# A minibinder against a Bacillales HpcH/HpaI aldolase family protein

The target was a protein of the HpcH/HpaI aldolase/citrate lyase family from Bacillales, possibly a single domain of it. The binding site comprised a hydrophobic loop, the helix following it, and the helical stretch and tail at the target's C-terminus.

Target sequence: MKHFDVLSKSDLKAFFKYSPAEFSRDTARETLGLALGAALYTPGSRQDIASKILGGNYRRGAFAGLATLIICLEDAVADAELVDAEKNVAEQLKRLDAANSCQLTEGPALFLRIRSAAQLDGLIASAGKALSILTGIVFPKCDAENLRAFFQALDRASEAAGRNLYALPLLETKEVLYAETRQHTLKEIYGILKEKADRILTVRVGATDFSSLYGLRRPVERTIYDVHVVRDCLVDIINQFGRAEDGFIVSGPVYEHFSTVQFPFVASEAEKTLWEEVQLDVLNGFKGKTCIHPSQIMTVNAGYMVTKETYDDASLILAESGKFNGILQSPTRNKMNEVKPHLSWARKIAAQAEVYGVLNENFKPIDVLNHIRSNQLSTQL

Starting sequence of the 66-residue binder: STEERIHAVLRRIAAGDQTEETFAELQQLFKQYNRENGITDKAEIMRNVRRMFRENGLDLNDFLFR

The predicted pose of the binder on its target:
Amino acid sequence: MKHFDVLSKSDLKAFFKYSPAEFSRDTARETLGLALGAALYTPGSRQDIASKILGGNYRRGAFAGLATLIICLEDAVADAELVDAEKNVAEQLKRLDAANSCQLTEGPALFLRIRSAAQLDGLIASAGKALSILTGIVFPKCDAENLRAFFQALDRASEAAGRNLYALPLLETKEVLYAETRQHTLKEIYGILKEKADRILTVRVGATDFSSLYGLRRPVERTIYDVHVVRDCLVDIINQFGRAEDGFIVSGPVYEHFSTVQFPFVASEAEKTLWEEVQLDVLNGFKGKTCIHPSQIMTVNAGYMVTKETYDDASLILAESGKFNGILQSPTRNKMNEVKPHLSWARKIAAQAEVYGVLNENFKPIDVLNHIRSNQLSTQL
Amino acid sequence: STEERIHAVLRRIAAGDQTEETFAELQQLFKQYNRENGITDKAEIMRNVRRMFRENGLDLNDFLFR
């Protein structure tokens, strides 16, 4: 699959110096983690998951540009429906495995959000080798007590699948949120995740769960960074998992608003605020974002296009890697590039540039997003 | 003319009338304008939209992601 493949060949040539390269669930771990982008949740109770994947529906229309689909057996499924949803997910995976379709490689990478290690063991029994359809497993409500059991279940699931399944640990508990327990809890989680780094694709954050622990629901016009008790937790999560030496990728929190009505000419307040929040996510070191509606996919993914200036800086640092212990002037002469402290950043930018592309000089991600919206408007006139 | 009606709605938008109903009216007028003039090319449709916005002191991009 390719990011921004909604754009015509002529549009790609106009906007990009280097267009997005193809990637798949088999792409190298570090690059794939950056490529996930907008990660859309869908309930495990939906009976049309396999048919929509096989029909290519998750790559077109409202879902255009979707690289990551998370099938949820946790918060998106009522307790009374859980047994039926588990059976449904096993059936959907078996249908996909039996189909042997090119849509499995051209479609989004598939993840399953489980409730517990025991639930995953049950799915090993019911789905077996069909677990090979998944790219990985989202571990909910991670703490030091459950993480080892989650990784042990992941090892059993990977053996049954006949392939490596990645972990996506989700930070969303009160012990991560509350200041009196936060530092100790994050340190314990970090110790376990550091030992398992090769099994982890992205660390994720559950800002809805954080907000609900304070009884808060932010309004449409506010970013998660305006909710200070949650923002402070997000800062400390990045302080622990965003360190250049560690190589973790942390996906941004959900923005809970969307519009089901596309007004002609005007982006909704939800769409505009989502773009603002994506810019703040990027600034704060997050990569990708949890999504709850297809309208959020393109806005999130647009934030990860690489500007020519950023690409030239990263390229200069990589070319000089190991040769000098010094300071380089940026190619645009507007900032300083230091080889040693920026090396990890430069490697991430190069991998990001491969899958999201490098814009031509003087273009910014908003220019491409405006163009995509303009094309959508032209079909309504 | 349909073009005169488009400009009248765009002047209302410039004066602050930016409701759902006003933008729906603008959509219908552009649909009518394009039909009357046989305009089907998406690039020409968008050039005309951007031109008429500019002629009324507006920038379409300010509305796409304000």

All structures and binding outcomes described here were computational predictions, and none was measured.

In the starting model, binder helices 2, 3 and 4 gathered hydrophobic side chains around F265 in the target's loop. Helices 2 and 3 also met the target's terminal L381, while the binder's tail lay near target W275. Each variant was compared with the parent sequence, meaning the best design up to that point.

## The binder's C-terminal end and the edge of the target loop

The swap L64V, in binder helix 4, was predicted to be damaging. Leucine had rested against target F265 and R373, with its backbone hydrogen-bonded to that of target A267. Valine touched only target N370, and the hydrogen bonds from binder Q27 and R50 disappeared too. A shorter side chain that branches near the backbone probably could not span the space between the target's loop and helix. The parent sequence kept L64.

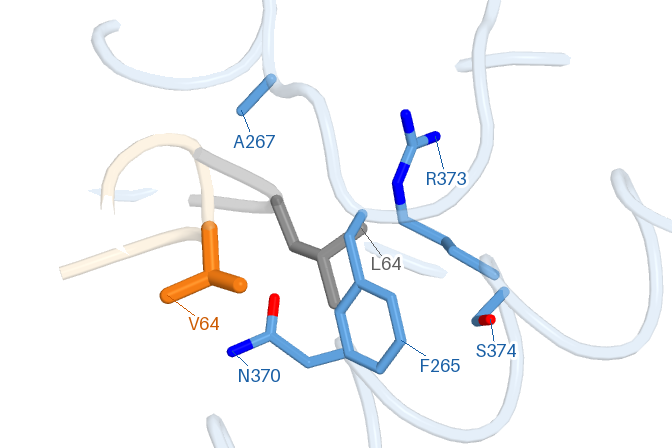
L64V beside target F265, A267, N370 and R373, with the old side chain in gray, the new one in orange and target residues in blue. Each close-up shows one of several predicted models, with close polar atoms joined by dashes; only those that persist from model to model count as bonds in the text.

With E20D, in helix 2, predicted affinity decreased, and the swap was dropped. Both glutamate and aspartate lay against target F263. Aspartate has the same charge and is shorter and less favorable in helices, but the contacts themselves did not explain the result.

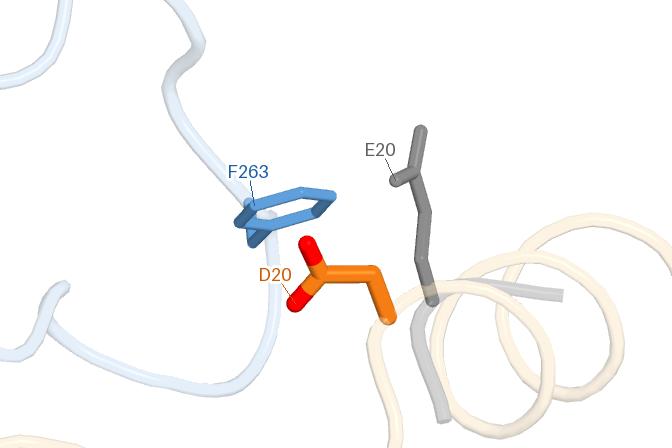
E20D beside target F263.

F65D, in the binder's tail, also lowered predicted affinity and was discarded. The phenylalanine ring had nestled among target E271, W275, I366, L369 and R373. Aspartate exchanged all of this for a hydrogen bond to target N370, and binder L64 switched its backbone hydrogen bond from target A267 to R373. The largely hydrophobic pocket seemed a poor home for a small, charged group, which is costly to remove from water.

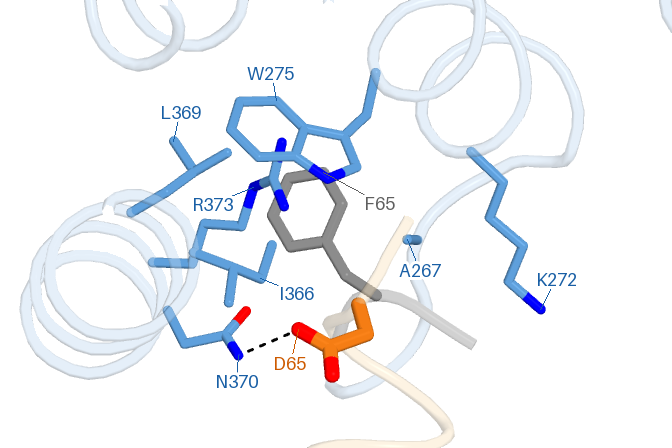
F65D with target W275, I366, L369, N370 and R373.

## Around target F265 and the target's C-terminus

A variant combining F30L in helix 2 with L60A in helix 4 was predicted to be damaging. F30 had pressed against target F265 and L381, which leucine only grazed, and alanine lost the contact L60 had made with target L377. The binder shifted on the target, and its L26 parted from target F265. Reduced hydrophobic bulk was a plausible cause, although neither swap was tested alone. Neither was kept.

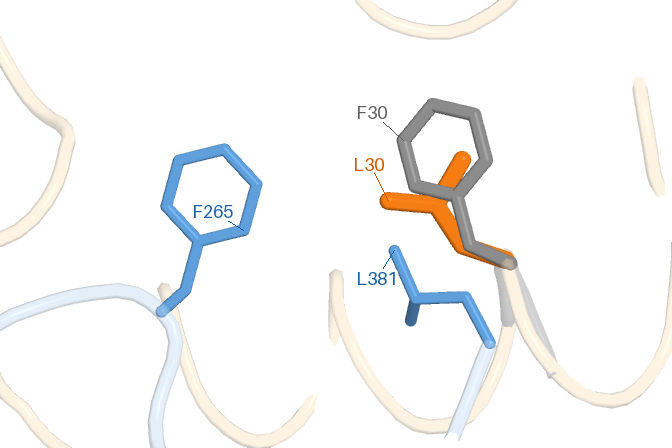
F30L with target F265 and L381, the old binder superimposed on the new pose.

Predicted affinity fell when Q27M in helix 2 was paired with A43E in helix 3, so the parent sequence stood. Glutamine had touched target P264 and L381 and hydrogen-bonded to the backbone of target Q380. Methionine, lacking the amide, retained only P264, although binder N34 gained a hydrogen bond to the backbone of target L381. Position 43 made no lasting target contact in either form. That pointed toward Q27M as the cause, without excluding an indirect effect of the added charge.

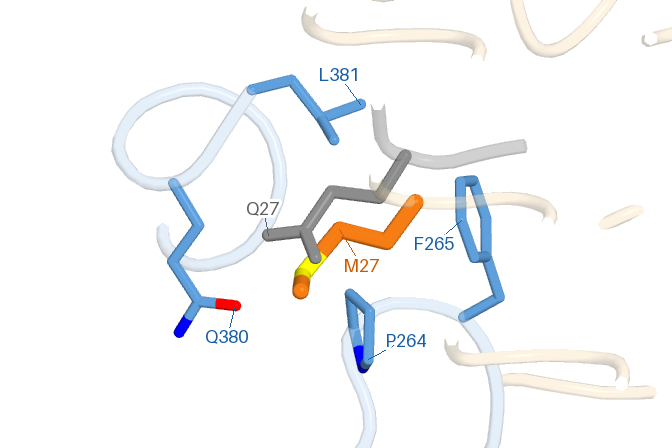
Q27M with target P264, F265, Q380 and L381.

Together, F30Q in helix 2 and F65A in the tail were predicted to be damaging. Glutamine stayed against target L381 but lost F265, while alanine vacated the pocket beside target W275 and merely brushed N370 and R373. Aromatic packing was thus removed from separate parts of the interface, and the cost could not be divided between them. Both swaps were left behind.

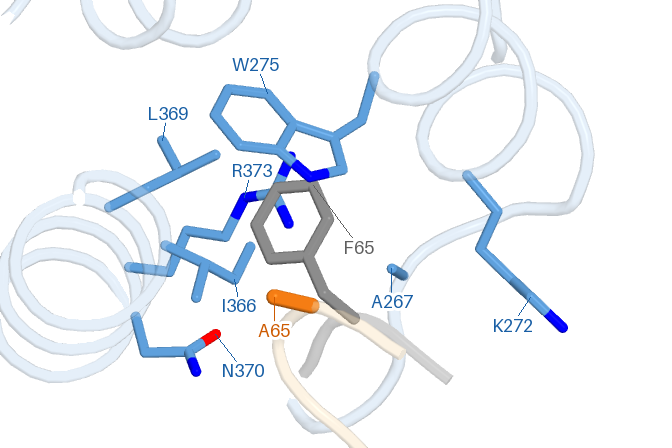
F65A with target W275, I366, L369, N370 and R373.

In helix 3, M46T decreased predicted affinity and was not retained. Methionine had stretched along target S374, L377 and S378, whereas threonine reached only S374. Binder I45 picked up a contact with target S378, apparently too little to replace a long, flexible side chain lying along the helix.

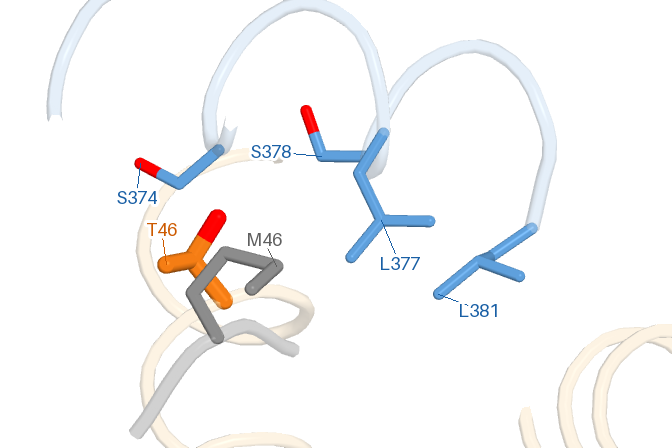
M46T with target S374, L377, S378 and L381.

Back in helix 2, Q27F was predicted to be damaging. The ring kept contact with target P264 and L381 and spread onto F265, L377 and Q380, but it could not donate glutamine's hydrogen bond to the Q380 backbone. Binder L60 also lost target L377, as it had in the Q27M variant. Both results suggested that a well-placed amide suited this position better than a hydrophobic group, even one touching more of the target. The starting design remained the parent sequence.

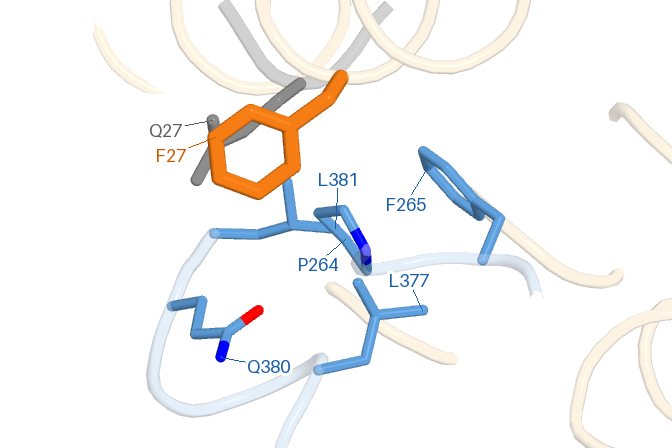
Q27F with target P264, F265, L377, Q380 and L381.

## Helix 4 and the pocket beside target W275

With L64F, in helix 4, predicted affinity increased. Phenylalanine preserved leucine's contacts with target F265 and R373 and extended to N370 and S374. Nearby, binder F65 gained target K272, and the backbone of binder R66 hydrogen-bonded to target W275. The larger side chain probably bridged the target's loop and helix more fully, consistent with the result for the smaller valine. Position 64 lost its backbone hydrogen bond to target A267 here as well, so that bond appeared dispensable. This variant became the parent sequence.

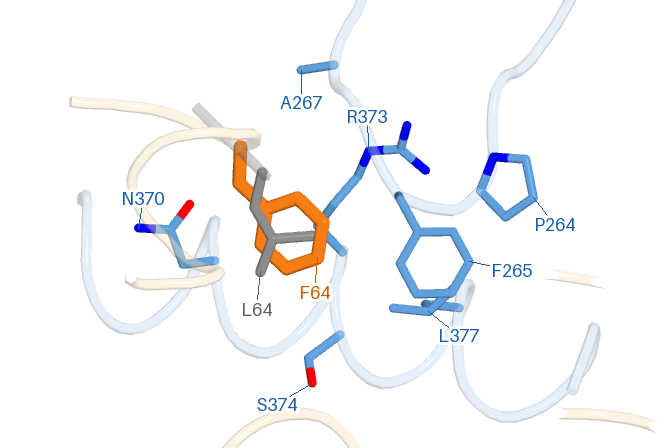
L64F with target F265, A267, N370, R373 and S374.

N61L, also in helix 4, was predicted to be damaging and was set aside. Leucine lay against target N370 just as asparagine had, so the direct contact offered no explanation. Further along, binder F65 lost target R373 and binder R66 lost its hydrogen bond to target W275, hinting that the swap had disturbed the tail.

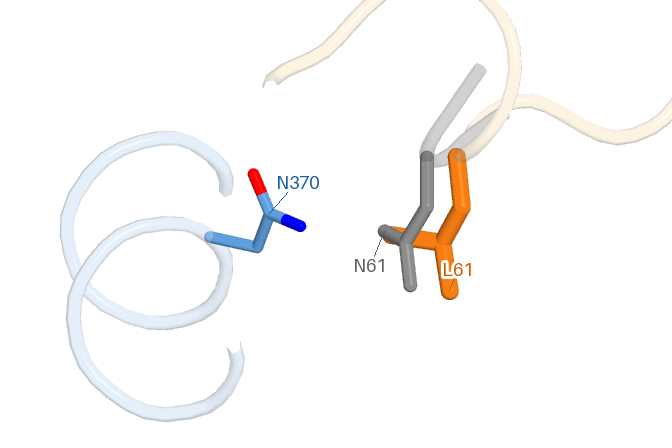
N61L beside target N370.

Combining F30I in helix 2 with F65H in the tail produced a large decrease in predicted affinity. Isoleucine held target L381 but not F265. Histidine stayed against target E271, W275, I366 and L369 and added a hydrogen bond to E271, yet lacked the contacts with A267, K272 and R373 that phenylalanine made in the parent sequence. The bond from binder R66 to target W275 also vanished. Thinner packing at either position could have contributed, and neither swap was carried forward.

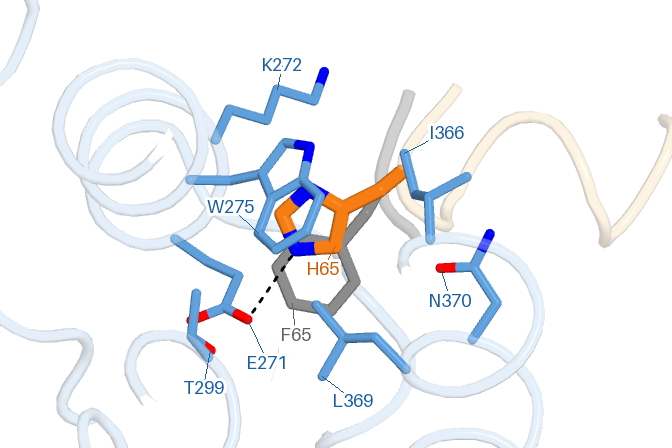
F65H with target E271, K272, W275, I366 and L369.

The pairing of E20M in helix 2 with F65Y in the tail was predicted to be advantageous. Methionine, like glutamate, lay against target F263, perhaps as a more suitable neighbor for a nonpolar ring. Tyrosine kept the packing with target E271, W275, I366, L369 and R373 and hydrogen-bonded to E271, while giving up A267, K272 and a backbone hydrogen bond to N370. Binder R66 traded its bond to target W275 for a salt bridge with target E269, though it now sat against the like-charged target K272. A full-sized ring with a polar tip plausibly suited this pocket, but neither swap could be credited alone. Both joined L64F in the parent sequence.

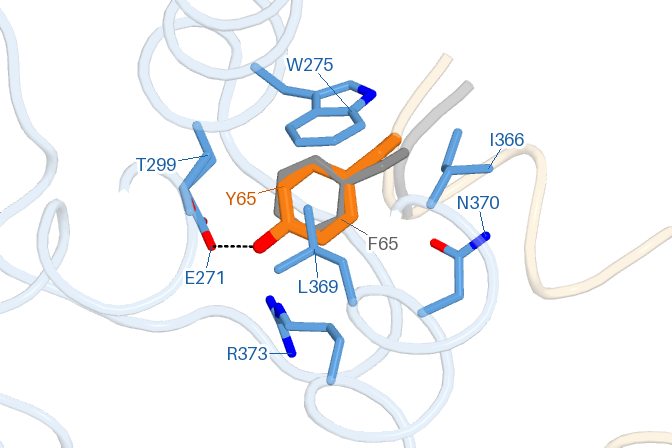
F65Y with target E271, W275, I366, L369 and R373.

When K42I in helix 3 accompanied F64D in helix 4, predicted affinity decreased sharply. The binder changed position, and residue 42 left target S378 for target D11, A14, F15, F363 and H371. Aspartate still touched target F265, N370 and R373 but lost S374, while binder Q27 and F30 both separated from target L381. Placing a charge against target F265 may have been costly, although K42I could also have driven the rearrangement. The variant was discarded.

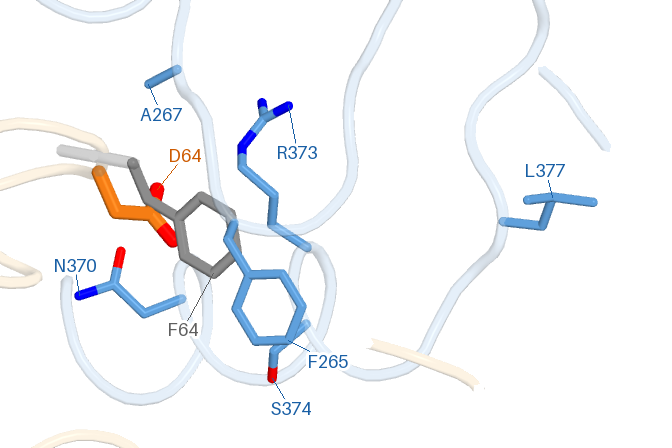
F64D with target F265, N370, R373 and S374.

## The interface as a whole

The best design carried E20M, L64F and F65Y. Its predicted affinity was far higher than that of the starting design, and its interface was modelled with confidence.

Final sequence: STEERIHAVLRRIAAGDQTMETFAELQQLFKQYNRENGITDKAEIMRNVRRMFRENGLDLNDFFYR

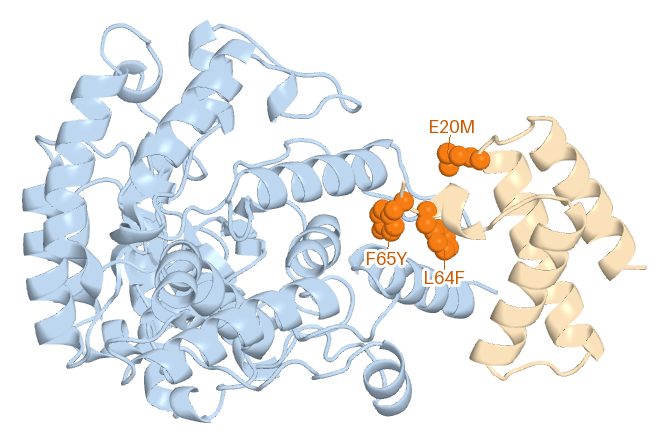
The final complex, with the target in pale blue, the binder in pale orange and the side chains changed by E20M, L64F and F65Y as orange spheres.

The predictions favored a hydrophobic cradle for target F265, formed by binder F23, L26, F30, V49, F53 and F64, although only positions 30 and 64 were varied. They also favored phenylalanine at 64 to bridge loop and helix, and a large aromatic at 65 beside target W275, where tyrosine could reach target E271. Elsewhere they preferred a long side chain at 46 along the target's helix, glutamine at 27 to bond to its backbone, and asparagine over leucine at 61. Methionine at 20 was supported only in combination with Y65. The changes to avoid, by these predictions, were small or negatively charged residues at 64 and 65, aspartate at 20, hydrophobic replacements for Q27 and, on the evidence of paired swaps alone, removal of the ring at 30.